Reading a nanobody interface on ribosomal protein uL29

The target is uL29, a protein of the large ribosomal subunit, here from an archaeon. The site combines its N-terminal tail with neighboring helices, where greasy side chains lie among charged ones.

Target sequence: MAALKTADIRNMSVEERNQKLKELRDELMHERGVSAMGGAPSSPGAIRALRLNIARILTVQKEEEEI

The binder is a nanobody of 126 residues, with binding loops called CDR1, CDR2 and CDR3.

Starting sequence: DVQLVESGGGLVQAGGSLRVSCAASGRTALLFAMGWFRQAPGKEREFVAAINLWSSTTYYADSVKGRFTISRDSAKNTVYLQMNSLKPEDTAVYYCAAGNGDPEEFISNPDAVNYWGQGTQVTVSS

This is the structural model for those sequences.
Amino acid sequence: MAALKTADIRNMSVEERNQKLKELRDELMHERGVSAMGGAPSSPGAIRALRLNIARILTVQKEEEEI
Amino acid sequence: DVQLVESGGGLVQAGGSLRVSCAASGRTALLFAMGWFRQAPGKEREFVAAINLWSSTTYYADSVKGRFTISRDSAKNTVYLQMNSLKPEDTAVYYCAAGNGDPEEFISNPDAVNYWGQGTQVTVSS
Repeated sequence: MAALKTADIRNMSVEERNQKLKELRDELMHERGVSAMGGAPSSPGAIRALRLNIARILTVQKEEEEI
Repeated sequence: DVQLVESGGGLVQAGGSLRVSCAASGRTALLFAMGWFRQAPGKEREFVAAINLWSSTTYYADSVKGRFTISRDSAKNTVYLQMNSLKPEDTAVYYCAAGNGDPEEFISNPDAVNYWGQGTQVTVSS
């Protein structure tokens, strides 16, 4: 998963940021569940990439005072 | 884990227009890129167009600039390729492509594609 650019996140609406955050969190929960059962990730570094991109969205949400 | 389903191919006269679409389903949260490649008989698969699923930034092969437009449905992981001013040389199987990386990489590297569709035939008659 590629890195989300901060500029792209800032151009989203409040609703889009929340929807993307939900999607990434749901996928992270899935990837962690697969890993806990000894399964292979969807791609190399998927958990780390998901965590980083979630953090970037949360940072923008905080800057915009949505959270 | 990701499935790509193309639709909209067919037969059209030169100078005509056709719109193809590709719907992505399954575990799509990791997708950053969707796009189109095409393969004519006896030729290698070549890049046509790509779109960034986050920014909507678009990329086109030189051979289709000004004639083809890639777009996406903002609410779904569906992309469209509007093909105008079609030429016989546009005849090919058109493959939907999707990936977890930057769509700009599709331009020079088909191996950057993580998922392929089955392809849809577009035939342009003279």

Residues are numbered sequentially along each chain, not by an antibody scheme. Every structure here is a computed model, and every outcome is a prediction drawn from such models rather than a measurement.

At the start, the binder's CDR1 residues Leu30 and Phe32 and its CDR2 residue Trp54 gather around the target's Met1. Binder Arg27 forms salt bridges with target Glu27 and Glu31, while binder Asn100 in CDR3 shares a backbone hydrogen bond with target Ala2. All changes are in the binder, and each variant is compared with the template, the best design so far.

Q: What does p.Leu30Ser + p.Phe32Tyr + p.Ser55Leu + p.Asp102Arg do?

A: It underperforms in silico, with no reliable binding pose. In the template, binder Leu30 rests against target Met1, Glu27 and Leu50, and binder Phe32 covers the tail from Met1 to Leu4. Making both more polar may be costly, but the changes at 55 and 102 could also contribute.

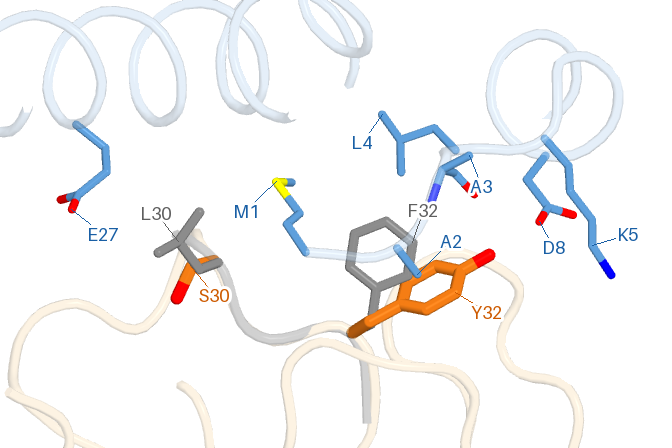
Binder p.Phe32Tyr and p.Leu30Ser overlaid on the earlier pose near target Met1, Leu4 and Glu27, with old side chains gray, new ones orange and target residues blue. Here and below, any dashes link polar atoms that lie close in one sampled model; only those that persist from model to model count as bonds in the text.

Q: How does p.Trp54Phe fare?

A: It is predicted to impair binding, and the model cannot place the binder with confidence. Binder Trp54 reaches target Met1, Leu4, Met12, Lys20 and Ile57. With these neighbors, the smaller ring may fill that space less well.

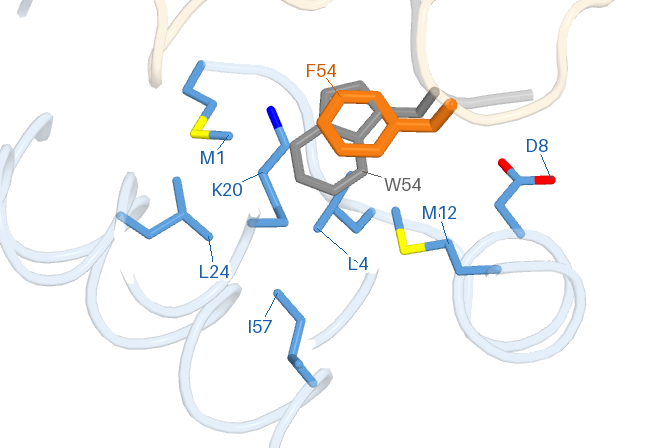
Binder p.Trp54Phe with target Met1, Leu4, Met12 and Lys20.

Q: What about p.Phe32Ile, in CDR1?

A: It comes out level in the prediction, so the template stays. Binder Ile32 keeps only Leu4 of the target's tail, and the backbone bond to target Ala2 disappears. Possibly in compensation, binder Asn52 gains a hydrogen bond to target Asp8, and binder Asp102 a salt bridge to target Lys5.

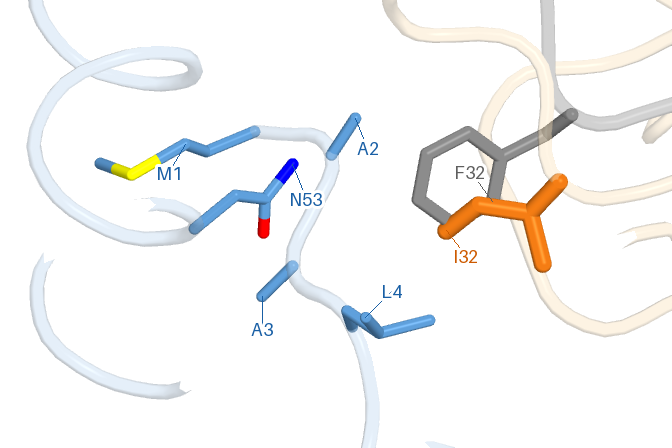
Binder p.Phe32Ile beside target Met1, Ala2, Ala3 and Leu4.

Q: What follows from p.Leu30Met + p.Asp102Asn?

A: The variant comes out far ahead in the prediction and becomes the template. Binder Met30 keeps leucine's contacts and adds target Ala46, though binder Ser55 slips from target Asp8. Position 102 only grazes target Ala2 before and after. Methionine's longer, flexible chain may fit better, and removing a negative charge may help, but neither change is tested alone.

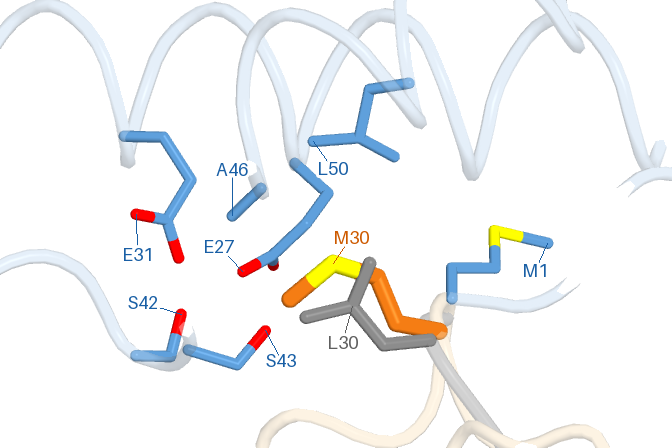
Binder p.Leu30Met among target Met1, Glu27, Ala46 and Leu50.

Q: How does p.Phe32Leu + p.Trp54Gln compare?

A: It underperforms badly in silico and finds no dependable pose. Both binder rings that lay against target Met1 and Leu4 are gone. Polar glutamine seems a poor match for that greasy surface, although its effect cannot be separated from leucine's.

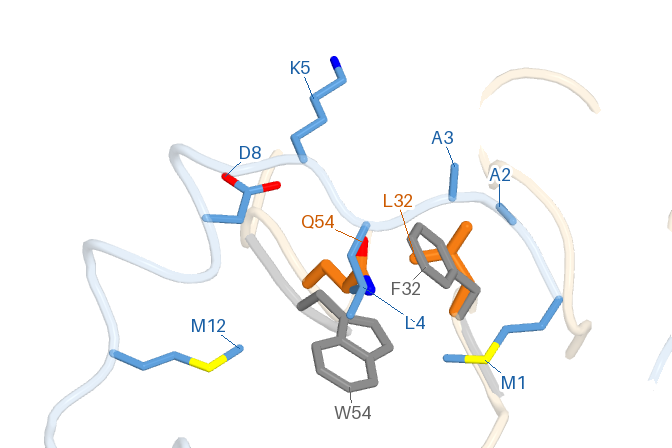
Binder p.Trp54Gln and p.Phe32Leu overlaid on the earlier pose near target Met1, Leu4 and Met12.

Q: And p.Trp54Arg?

A: This change is predicted to impair binding greatly, leaving the pose uncertain. Arginine probably suffers from bringing a positive charge among the target's Met1, Leu4 and Met12, close to its similarly charged Lys20.

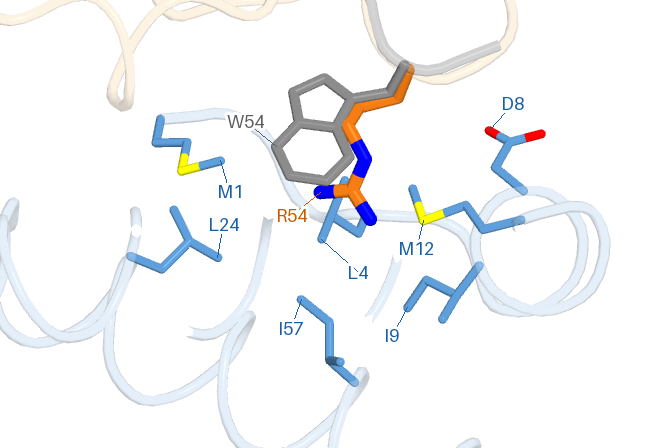
Binder p.Trp54Arg overlaid on the earlier pose near target Met1, Leu4 and Met12.

Q: What happens with p.Gly101Ser, in CDR3?

A: It falls far behind in the prediction. Either residue only brushes target Ala2, yet binder Trp54 loses contact with target Met1. The local contacts do not explain so large an effect.

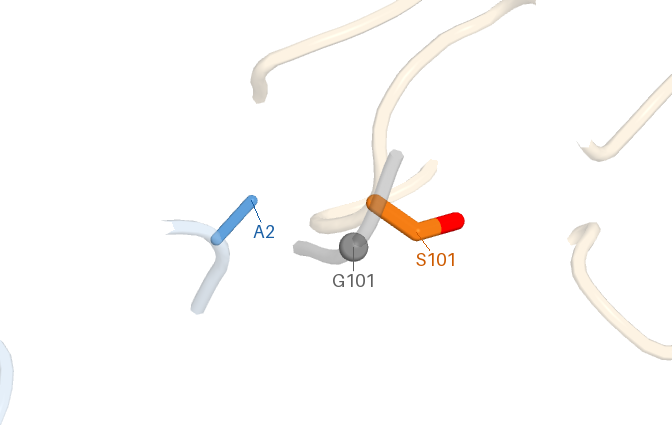
Binder p.Gly101Ser beside target Ala2.

Q: Where does p.Arg27Gly + p.Trp54Tyr land?

A: Far behind the template in silico, in a shifted pose. Glycine gives up binder Arg27's salt bridge to target Glu27 and its hydrogen bond to target His30, and binder Ala29 and Met30 lose some helix contacts. Binder Tyr54 hydrogen-bonds to target Lys20 and touches Leu24, but is away from Met1, Leu4 and Met12. This variant alone cannot say which change is responsible.

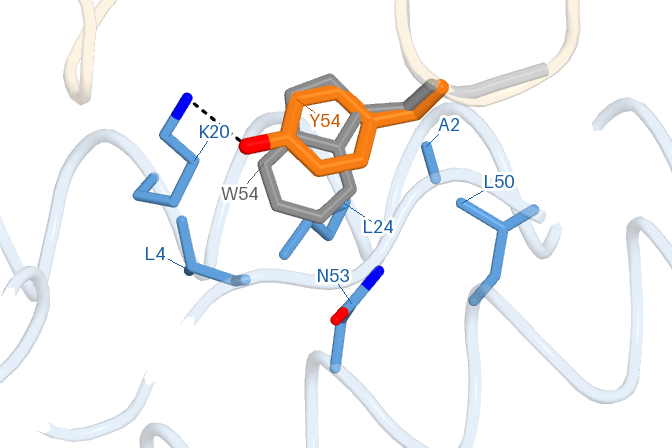
Binder p.Trp54Tyr near target Leu4, Lys20 and Leu24, with the old binder laid onto the new pose.

Q: What is the effect of p.Met30Asn + p.Asn102Trp?

A: The pair is predicted to impair binding severely, and no convincing pose emerges. Short, polar asparagine is unlikely to replace binder Met30 against target Met1, Ala46 and Leu50. Bulky tryptophan at the edge of the interface may add trouble of its own.

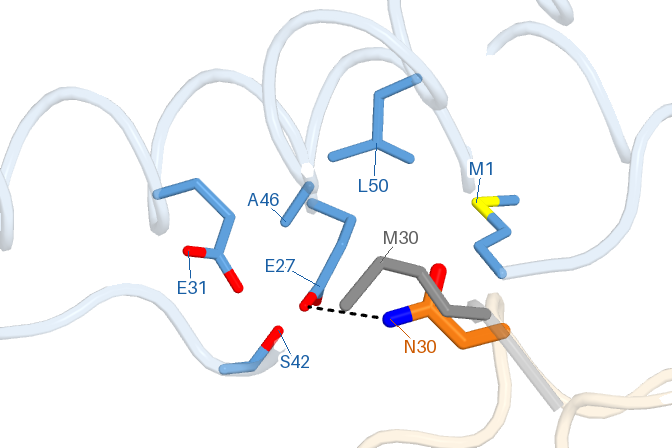
Binder p.Met30Asn with target Met1, Glu27, Ala46 and Leu50.

Q: How does p.Phe32Tyr + p.Trp54Arg + p.Asn100Asp + p.Gly101Ile perform?

A: It underperforms by a wide margin in silico, without a trustworthy pose. Every changed position lies along the target's tail in the template. Arg54 is already strongly unfavorable alone, so little can be learned about the other changes.

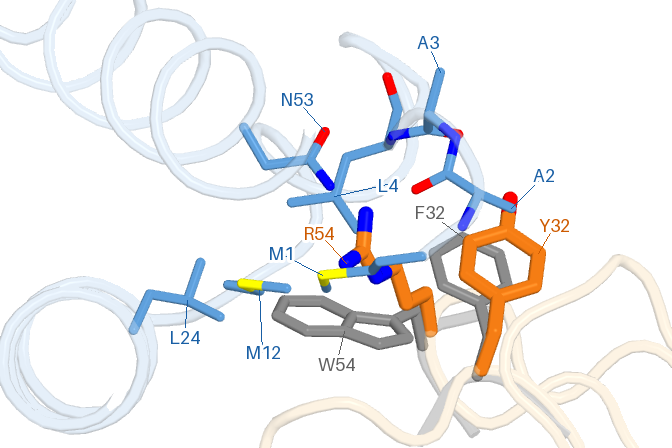
Binder p.Trp54Arg and p.Phe32Tyr overlaid on the earlier pose near target Met1, Leu4 and Met12.

Q: What comes of p.Arg27Thr + p.Met30Ser?

A: The variant comes out far behind in the prediction, and its placement is unresolved. Threonine lacks the charge to pair with target Glu27, and serine offers little surface to target Met1 and Leu50. CDR1 plausibly loses its polar and greasy holds together.

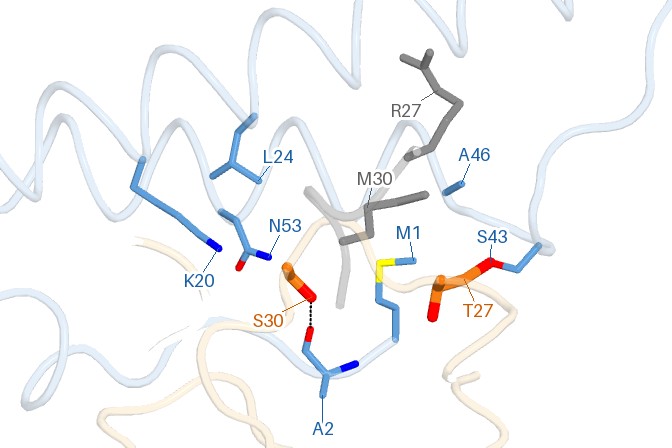
Binder p.Met30Ser and p.Arg27Thr with target Met1, Leu24 and Ala46.

Q: What does p.Trp54Tyr do alone?

A: It is predicted to improve binding and becomes the template. Binder Tyr54 keeps tryptophan's contacts with target Met1, Leu4, Met12 and Lys20, adds Asp8, and hydrogen-bonds to Lys20. A ring with a polar tip appears to suit a greasy patch with a charged rim. This also implicates the loss of binder Arg27 in the earlier pairing with Tyr54.

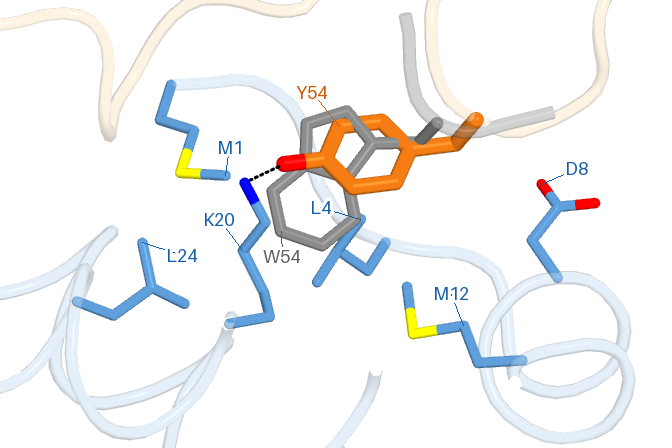
Binder p.Trp54Tyr among target Met1, Leu4, Asp8, Met12 and Lys20.

Q: And p.Tyr54Ala?

A: It underperforms heavily in silico. Alanine scarcely reaches target Leu4, Asp8 and Met12, and the bond to Lys20 from this position is gone. The pose shifts, taking binder Met30 and Phe32 off target Met1, and new contacts elsewhere do not make up for it. The ring seems to help seat the neighboring loop too.

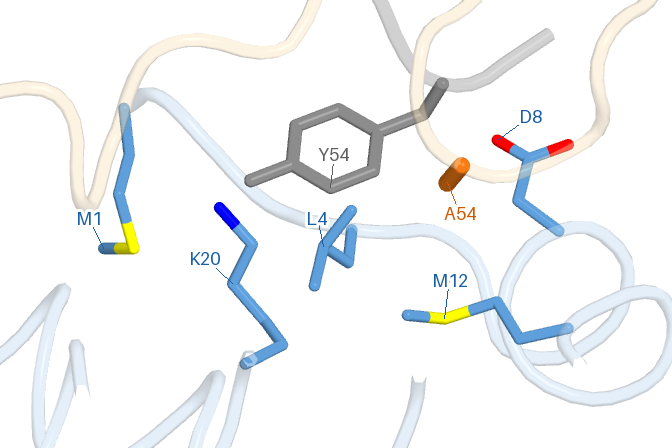
Binder p.Tyr54Ala with target Leu4, Asp8, Met12 and Lys20.

Q: How about p.Phe32Leu + p.Tyr54Val?

A: This variant trails far behind in the prediction, with no settled pose. Both replacements are hydrophobic but smaller, suggesting that greasiness without enough reach does not hold the target's Met1 and Leu4.

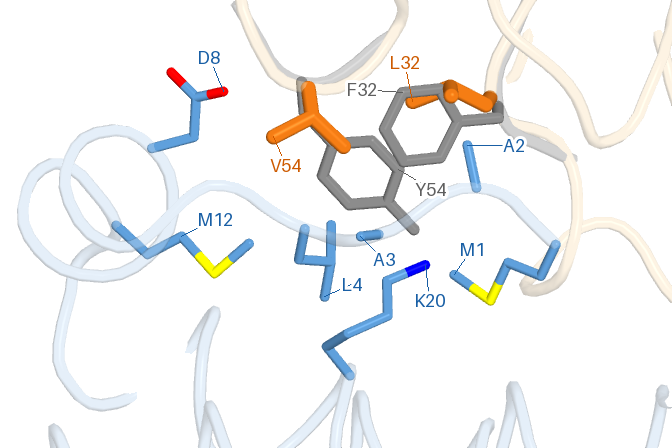
Binder p.Tyr54Val and p.Phe32Leu overlaid on the earlier pose near target Met1, Leu4 and Met12.

Q: What happens with p.Asn100Ile?

A: It is predicted to impair binding sharply, and the model offers no firm pose. Binder Asn100 meets target Ala2 backbone to backbone, a bond isoleucine could in principle keep. A hydrophobic side chain that branches close to the backbone may disfavor the loop shape needed.

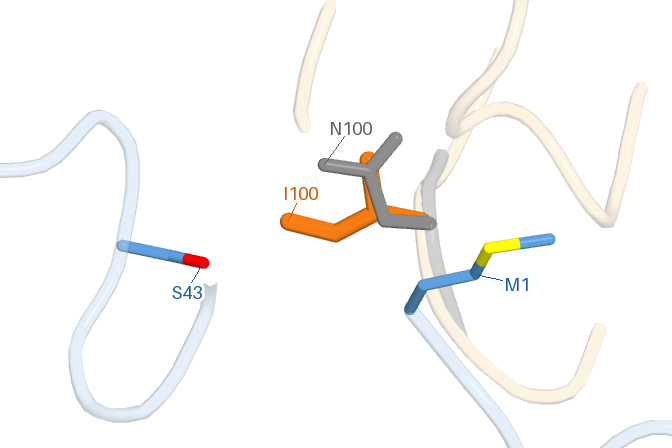
Binder p.Asn100Ile overlaid on the earlier pose near target Met1 and Ser43.

Q: And with p.Asn100Lys?

A: Predicted binding is essentially unchanged, and the template stays. Binder Lys100 preserves the backbone bond to target Ala2 and adds a hydrogen bond to target Ser42. A flexible polar side chain seems acceptable here, though the extra bond brings no evident gain.

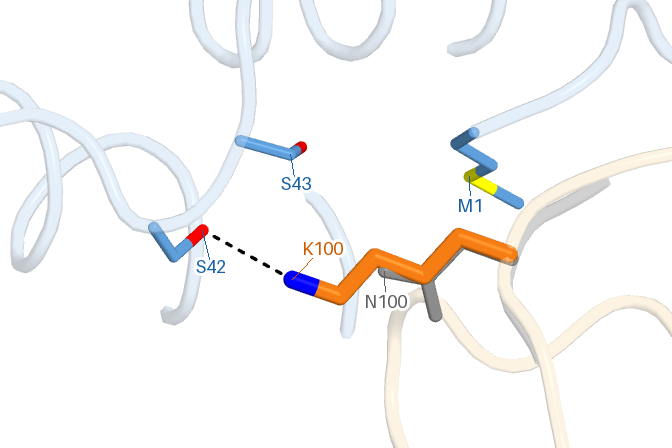
Binder p.Asn100Lys near target Met1, Ser42 and Ser43.

Q: How does p.Ala29Asp + p.Met30Gln + p.Phe32Asn + p.Ser55Asn fare?

A: It underperforms greatly in silico, with no credible pose. Aspartate puts a negative charge where binder Ala29 touches target Glu23 and Glu27, and amides replace hydrophobic side chains around target Met1. Either could hurt, while binder Ser55 has little contact to lose.

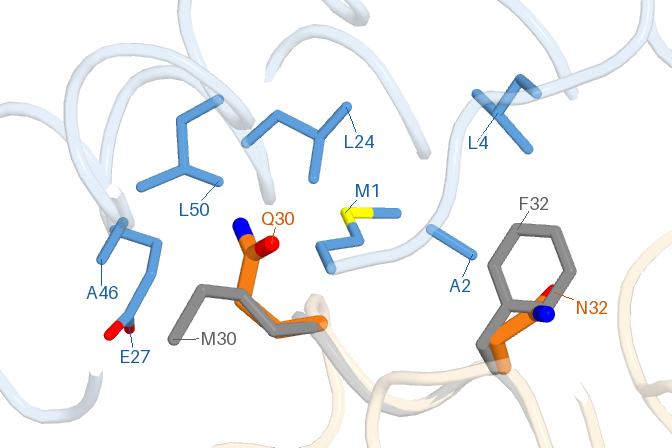
Binder p.Met30Gln and p.Phe32Asn overlaid on the earlier pose near target Met1, Leu4 and Leu50.

Q: What does p.Phe32Ile + p.Tyr54Phe + p.Asn100Lys + p.Gly101Ser do?

A: It outperforms the template in silico and replaces it. Binder Ile32 touches target Met1, Ala2 and Leu4. Binder Phe54 loses tyrosine's hydrogen bond and its contact with Asp8 but still lies against target Met1, Leu4, Met12 and Lys20. Binder Lys100 keeps the backbone bond to target Ala2, which binder Ser101 only skims, and binder Asn52 and Ser55 gain hydrogen bonds to target Asp8.

Tried singly on earlier templates, Ile32 and Lys100 are neutral, while Phe54 and Ser101 are unfavorable. Their effects therefore seem to depend on context, and no single change can take the credit.

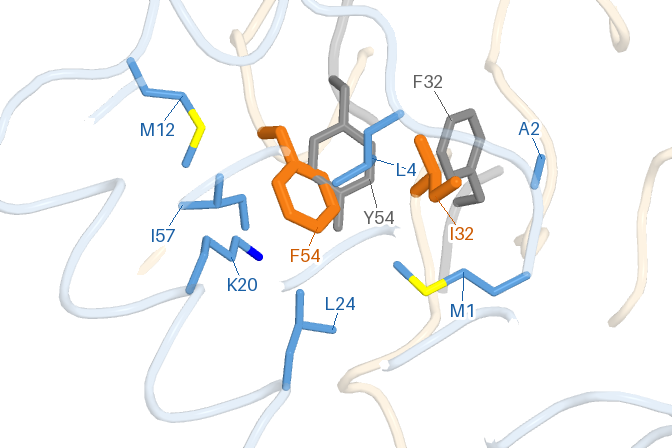
Binder p.Tyr54Phe and p.Phe32Ile with target Met1, Leu4, Met12 and Lys20.

That variant is the best overall, and it comes out far ahead of the start in the prediction, with a confidently modeled interface. It carries p.Leu30Met + p.Phe32Ile + p.Trp54Phe + p.Asn100Lys + p.Gly101Ser + p.Asp102Asn.

Final sequence: DVQLVESGGGLVQAGGSLRVSCAASGRTAMLIAMGWFRQAPGKEREFVAAINLFSSTTYYADSVKGRFTISRDSAKNTVYLQMNSLKPEDTAVYYCAAGKSNPEEFISNPDAVNYWGQGTQVTVSS

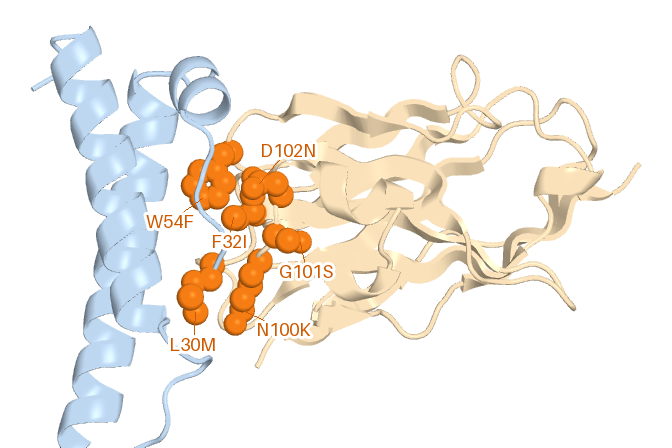
The whole final complex, with the target pale blue, the binder pale orange and side chains that differ from the start as orange spheres.

The predictions favor a binder that wraps the target's Met1 and Leu4 in hydrophobic side chains: methionine at 30, phenylalanine or isoleucine at 32, and an aromatic ring at 54, with the best ring depending on its neighbors. They also favor keeping Arg27 against target Glu27 and His30, and asparagine or lysine at 100 with its backbone bonded to target Ala2.

Polar contacts surround this core in the final model. Binder Asn52 and Ser55 bond to target Asp8, and binder Asn102 to the backbone of target Ala3. Binder Glu104 pairs with target Lys5, and the binder's framework Arg72 with target Glu16.

The predictions disfavor alanine or arginine at 54, isoleucine at 100, and Ser101 introduced alone. Variants that remove Arg27 or put polar residues at 30 or 32 also fall behind, though that evidence comes only from combined changes.